Client: The target is an S1 RNA-binding domain-containing protein from Actinomycetes, possibly just one domain of it. What site does my 73-residue minibinder face?

Target: MLSGTVAAIERFGVFVALDEGPEHPVFPGVGFITIPELSWRRLEAASDVVQVGQRVSCEFLQFDTWNGEARLSLRASQPDPFQAFVDGIAVGRTLRGKVTKLVPFGVFVQVADGVEGLVHLRELTGTPSESPEGVVQVGDEVTVVVTEIDRERRRLALSRRQASPGLR

Starting binder: MKISAEKLKELLVKNLGSNEEIKFRINILVEYYEEYKDDEWRYIDFEELVEDLFEKVGKSKEEFEKFMKEVYQ

Consultant: The site includes the target's aromatic F12, F15, F32 and W66, its acidic E10, D64 and E69, and its basic R11 and R71. Binder helices 2 and 3 cover these, while the loop between them reaches toward target F105, L118 and R155. All structures and binding effects discussed here are computed rather than measured.

Client: The first mutant is E6D+Y32F+Y36R+E48W. Binder E6 has no stable contact, Y32 touches target F12 and T34, Y36 touches P36, and E48 pairs with R11. Would it bind less well than the start?

Consultant: Yes, less well, by prediction. No reliable pose emerges, so blaming the lost salt bridge to target R11 is only a guess.

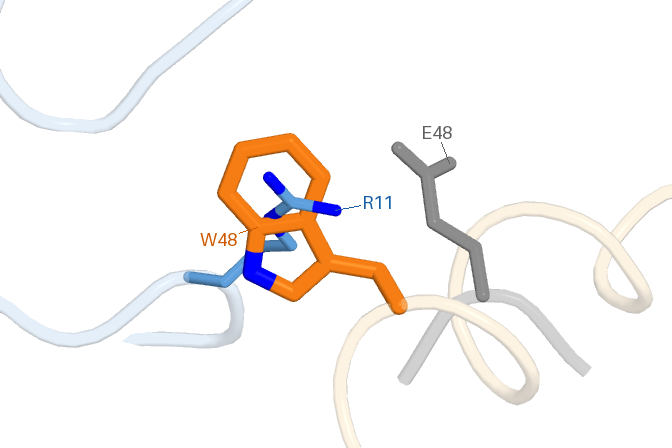
E48W is overlaid on the earlier pose near target R11, with the old side chain gray, the new one orange and target residues blue. Each close-up shows one of several predicted models, with close polar atoms joined by dashes; the description keeps to bonds found in a majority of the models.

Client: Binder E48 pairs with target R11, and L49 rests against R11 and F12. What is the expected affinity change for E48K+L49D?

Consultant: A predicted increase, so both substitutions are kept. Both new residues touch target R11, and the pose shifts, bringing binder F24 against target F12 and F32. That repositioning may explain the gain.

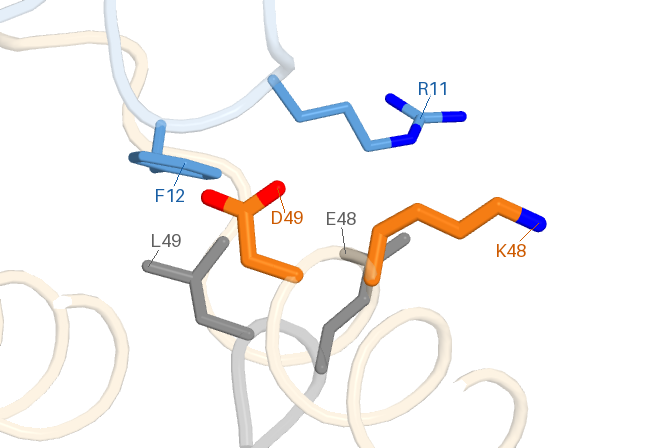
L49D and E48K are shown with target R11 and F12.

Client: Binder E20 touches target V26, N27 grazes W66 and N67, and E40 touches F105. Binder Y32 hydrogen-bonds to the target backbone at F12 and I35. How does E20T+N27L+Y32N+E40D fare against the best design so far?

Consultant: It is predicted to fare far worse, with no dependable placement. Asparagine may be too short to replace that tyrosine, though any of the four substitutions could contribute.

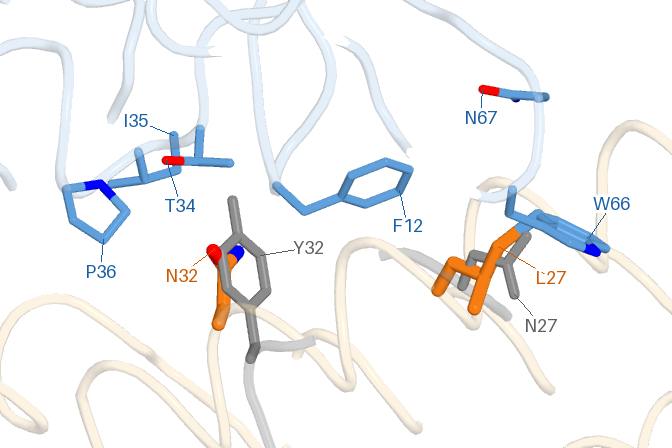
Y32N and N27L are shown with target F12, T34, I35, P36, W66 and N67.

Client: Binder W41 lies against target F108, G117, R155 and L156, binder R42 has no lasting contact, and N27 and E40 sit as before. How would you describe the impact of N27T+E40D+W41E+R42Y?

Consultant: Strongly negative, according to the prediction, and the pose is uncertain. Replacing a broad ring with a carboxylate plausibly undermines the loop's packing.

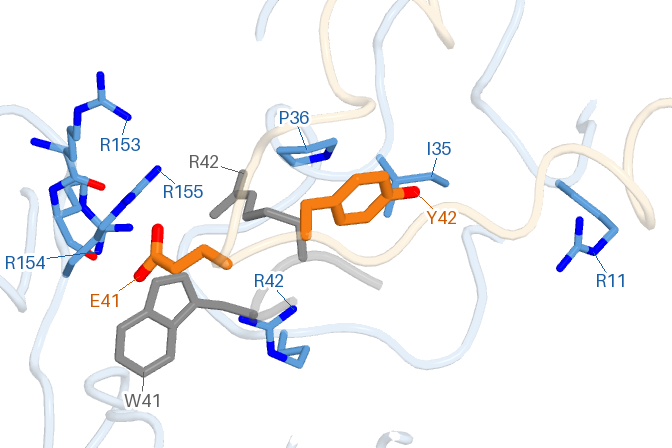
W41E and R42Y appear with target residues including P36, R42, R154 and R155.

Client: Binder D38, in the loop, only brushes target R155. Does D38N bind more tightly than the best design so far?

Consultant: Yes, it is predicted to, and it carries forward. N38 merely grazes target R153, which explains little. The benefit may be indirect, since binder N27 gains a hydrogen bond to target D64 and binder Y36 reaches target F105.

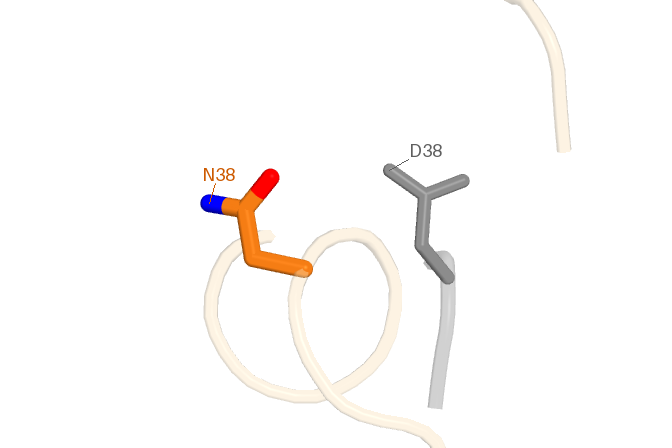
D38N is shown with the old binder overlaid on the new pose and no target residue close enough to draw.

Client: Binder E31 pairs with target R71 but sits near the acidic D64, while binder D49 and L53 now lack stable contacts. Would E31R+D49L+L53F bind less well?

Consultant: No, it is expected to bind better, and all three stay. R31 forms a salt bridge with target D64, hydrogen-bonds to T65 and leans on W66, despite R71 nearby. The restored L49 and new F53 both cover target F12. The new charge pairing and the nonpolar coverage may each help.

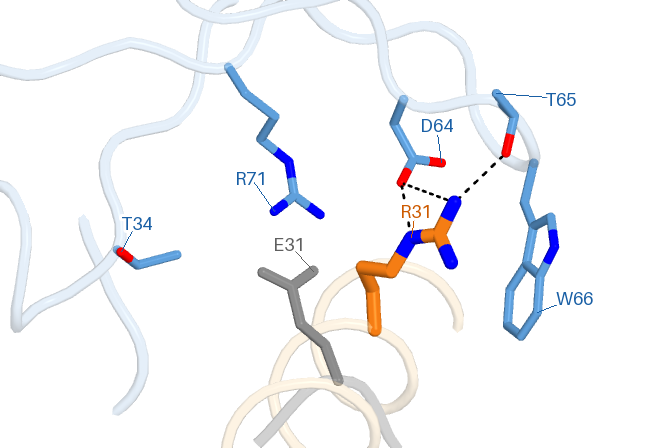
E31R is shown with target T34, D64, T65, W66 and R71.

Client: Binder I28 sits against target F12, F15, F32 and E69, and V57 has no regular partner. What affinity change is expected for I28R+V57R?

Consultant: A computed increase, making this the best design so far. R28 keeps the aromatic contacts and adds a salt bridge to target E69, while R57 pairs with target E10. Arginine probably suits position 28 because its long stem can pack while its tip reaches an acid.

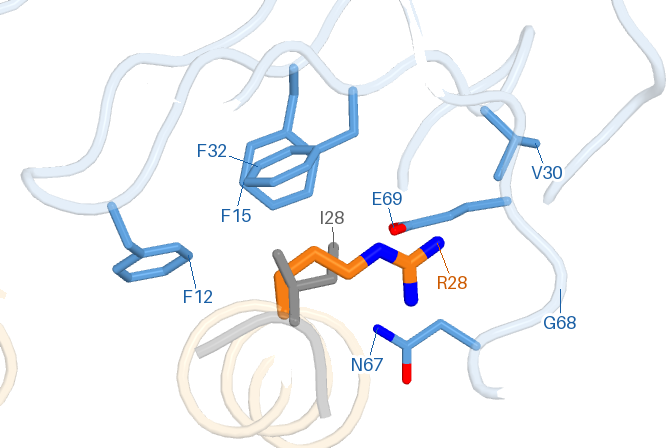
I28R appears among target residues including F12, F15, F32 and E69.

Client: Binder R28 and R31 pair with target E69 and D64, Y43 touches V103, P104 and F105, and K56 skims I9 and E10. Briefly, how does R28L+R31L+Y43F+K56N fare?

Consultant: Far worse, in the prediction. The leucines still touch the target but cannot form salt bridges, the pose moves, and F43 loses its hold. Losses in both helix and loop probably contribute.

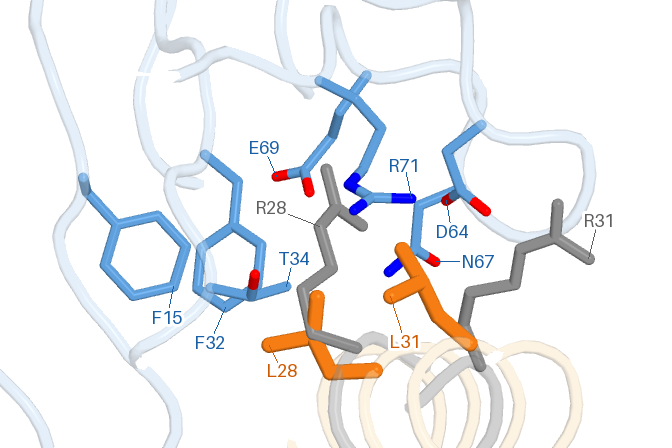
R28L and R31L appear with target residues including F32, D64, E69 and R71.

Client: What impact would E21L+R28I+R31K+L49Y have? It replaces the same arginines, plus binder E21, on target V26, and binder L49, on target R11 and F12.

Consultant: Very negative, as modelled. K31 still pairs with target D64, Y49 keeps leucine's partners, and L21 hardly reaches V26. I28 retains the aromatic contacts but loses target E69, a likely part of the cost.

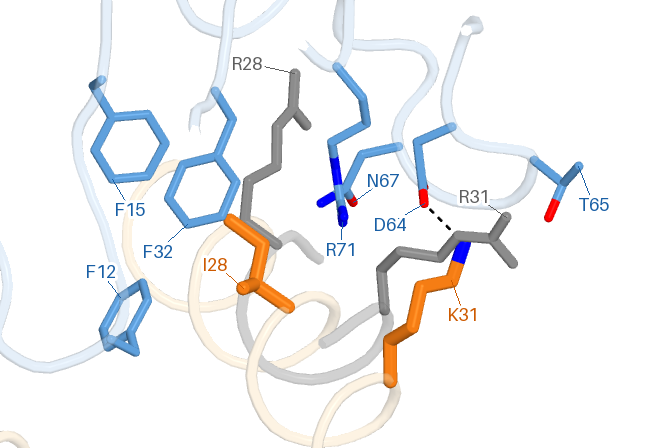
R28I and R31K appear with target residues including F12, F15, F32 and D64.

Client: Binder R31, E35 and D52 form salt bridges with target D64, R71 and R11, respectively. Does R31V+E35D+D52N bind more tightly?

Consultant: No, predicted binding is much weaker, without a trustworthy pose. Removing two charges and shortening a third side chain may disrupt too many pairings at once.

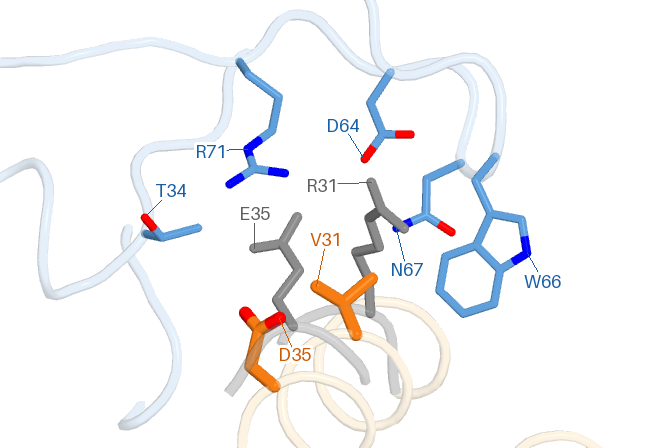
R31V and E35D are overlaid on the earlier pose near target T34, D64, W66, N67 and R71.

Client: In helix 2, E20 grazes target V26, F24 nestles against target F15, H24, F27 and V30, and L29 touches target F12. Would E20L+F24L+L29M bind less well?

Consultant: Yes, less well, the prediction says. L20 settles on target V26 and M29 keeps F12, but L24 reaches only V26 and F27. Leucine may fill that patch less fully in this combination.

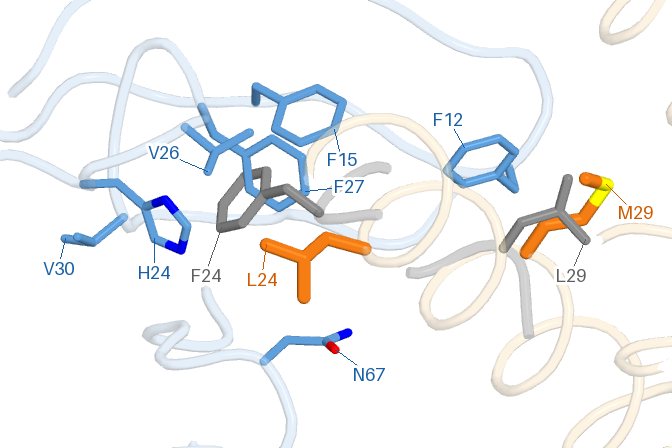
F24L and L29M appear with target residues including F12, F15, H24, V26 and F27.

Client: Binder R31 and D52 have those salt bridges, W41 touches target L118 and R155 through A157, and binder R42 touches target P36 near R75. What change do you expect from R31Q+W41F+R42Y+D52S?

Consultant: A decrease in computed affinity. Q31 hydrogen-bonds to target D64, Y42 hydrogen-bonds to R75, F41 moves toward F108 and E116, and S52 scarcely meets R11. These contacts apparently fail to replace two salt bridges and the larger ring.

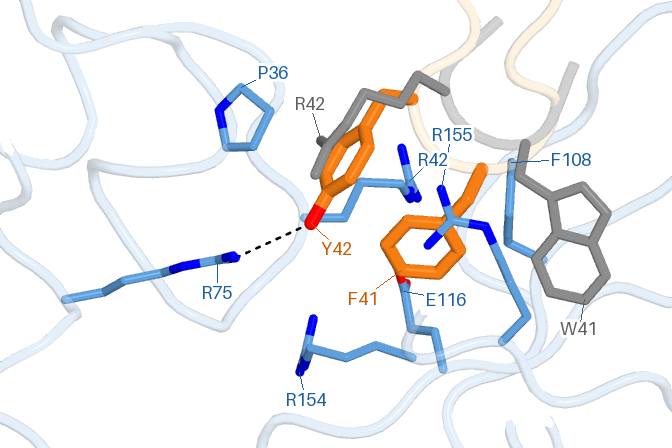
W41F and R42Y appear with target residues including P36, R75, F108, E116 and R155.

Client: How does W41G+F46L compare with the best design so far? Binder W41 occupies that same patch, and F46, in helix 3, has no persistent contact.

Consultant: It is predicted to fare worse. G41 makes a backbone hydrogen bond to target R42, and L46 stays out of contact. Losing the tryptophan's packing is the likeliest cause.

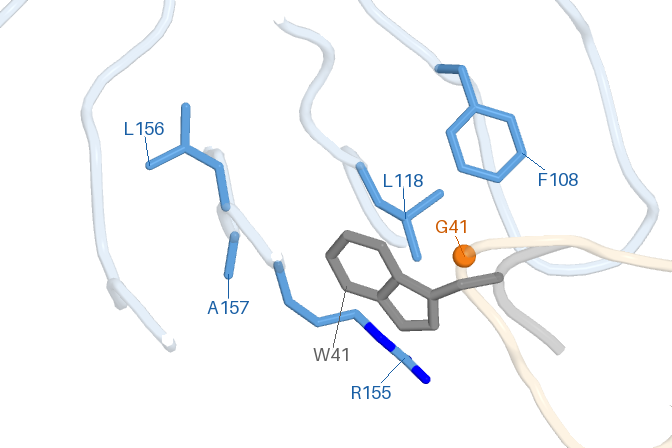
W41G is shown with target F108, L118, R155, L156 and A157.

Client: Binder E35 pairs with target R71 close to D64, and binder R42 touches target P36 close to R75. Binder M1 and F46 make no stable contact. How would you describe the impact of M1G+E35M+R42V+F46L?

Consultant: Positive, most likely, going by the prediction, and all four carry forward. M35 lies against target T34 and R71, V42 keeps P36, and binder Y36 gains a hydrogen bond to target T34. G1 and L46 remain uninvolved. Relieving two like-charge repulsions may outweigh the lost salt bridges, including binder D52's to target R11, but no substitution is isolated.

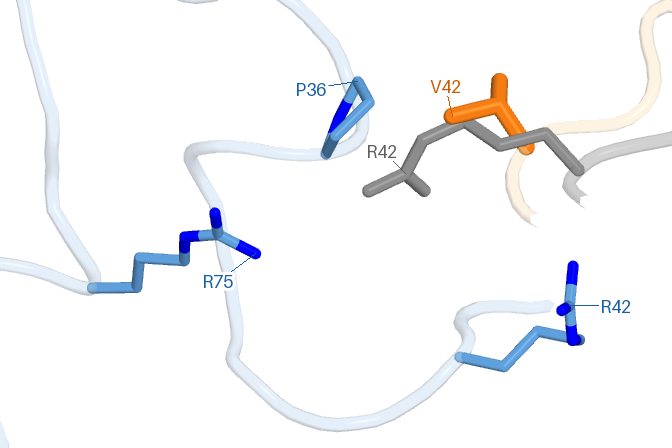
Binder substitution R42V is shown with target P36, R42 and R75.

Client: Binder R31 engages target D64 and W66, while F53 rests on target E10 and F12. Does R31Y+F53N bind more tightly?

Consultant: No, modelled binding is far weaker, and no convincing pose appears. Presumably tyrosine cannot replace the charge, nor asparagine the aromatic surface.

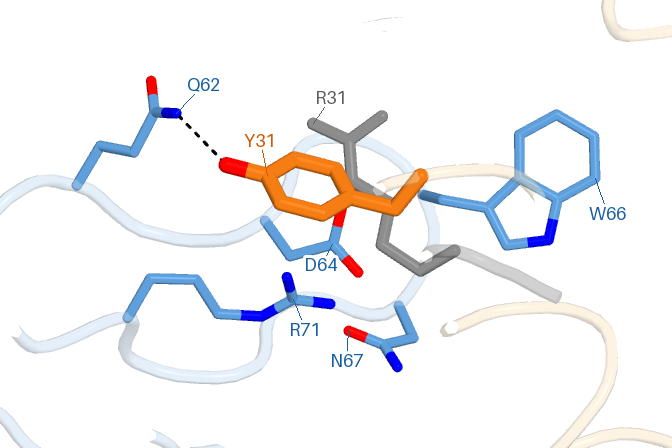
R31Y is shown with target Q62, D64, W66, N67 and R71.

Client: Binder F24 and R28 cover the aromatic patch around target F15, with R28 also bridging to E69. Binder Y36 touches target T34 and P36, and W41 sits by target F108, L118 and R155. Would F24L+R28S+Y36F+W41Y bind less well?

Consultant: No, about as well, by prediction, so the best design so far stands. L24 keeps target F15 this time, S28 hydrogen-bonds to E69, F36 preserves the packing, and Y41 hydrogen-bonds to the backbone of target L156. Each seems to preserve much of its predecessor's role.

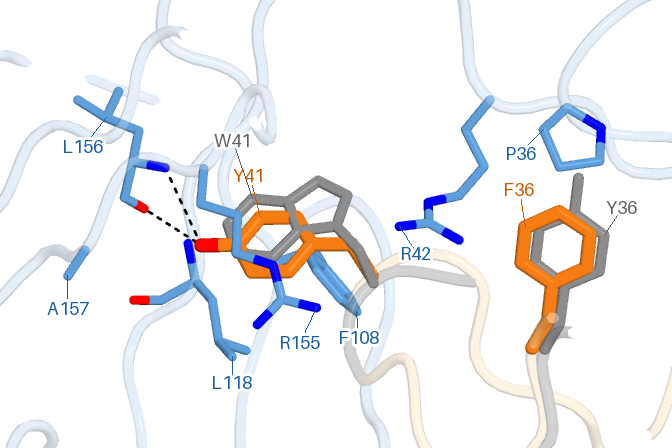
W41Y and Y36F appear with target residues including P36, F108, L118, R155 and L156.

Client: Binder R31 pairs with target D64, and R57 with target E10. What is the expected affinity change for R31E+R57A?

Consultant: A large predicted decrease. E31 pairs with target R71 but again faces the like charge of D64, while A57 loses E10. This suggests that matching the target's acids matters, though the two effects cannot be separated.

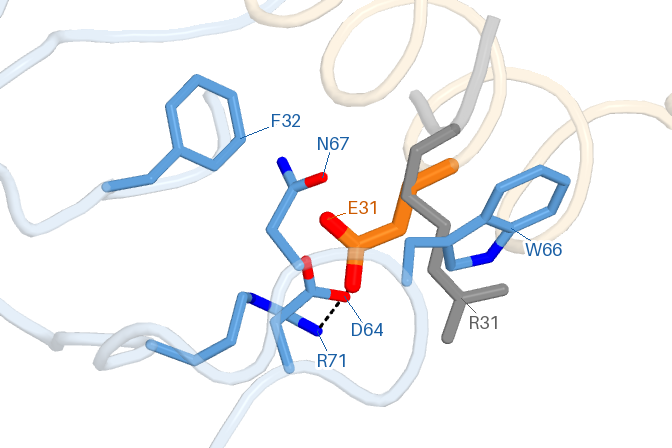
R31E is shown with target F32, D64, W66, N67 and R71.

Client: Binder F24 and W41 occupy the patches around target F15 and L118, L29 touches target F12, and D39 pairs with target R155. How does F24N+L29V+D39M+W41S fare?

Consultant: Far worse, as computed, with no settled pose. Exchanging two large rings for small polar groups while removing a charge probably weakens both parts of the interface.

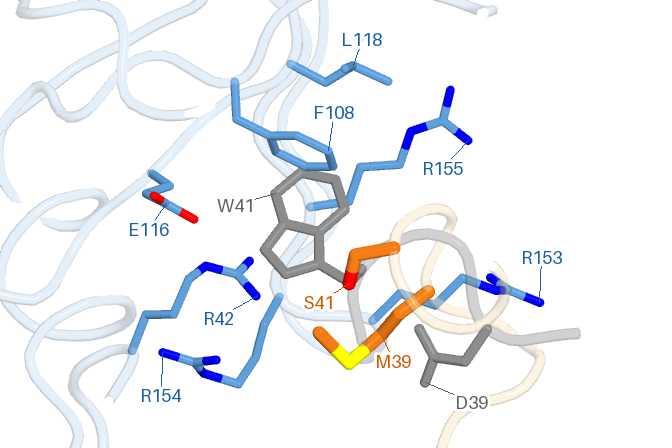
W41S and D39M appear with target residues including F108, L118 and R155.

Client: Which design is best overall?

Consultant: The one carrying M1G+I28R+E31R+E35M+D38N+R42V+F46L+E48K+L53F+V57R. It is predicted to bind far better than the start, with a confidently modelled interface.

Final binder: GKISAEKLKELLVKNLGSNEEIKFRINRLVRYYEMYKNDEWVYIDLEKLVEDFFEKRGKSKEEFEKFMKEVYQ

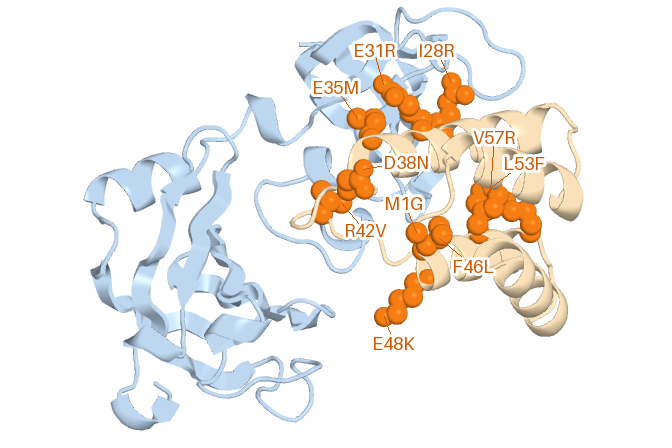
The final complex shows the target in pale blue and the binder in pale orange, with side chains that differ from the start as orange spheres.

Client: So what does this target want from a binder?

Consultant: The predictions favor nonpolar coverage of its aromatic patch, with partners for the surrounding acids. Binder F24, L29, Y32, L49 and F53 cover the area around target F12 and F15, while arginines at 28, 31 and 57 meet target E69, D64 and E10. Serine at 28 is tolerated in one combination that preserves a bond to E69. In the binder's loop, they favor tryptophan or perhaps tyrosine at 41, with Y43 against target F105. Uncharged side chains seem to suit binder positions 35 and 42.

They argue against replacing binder R31, putting purely nonpolar residues at 28, or swapping the rings at 32, 41 and 53 for small or polar groups, and likewise asparagine at 24. Most substitutions come in groups, so these preferences remain inferences.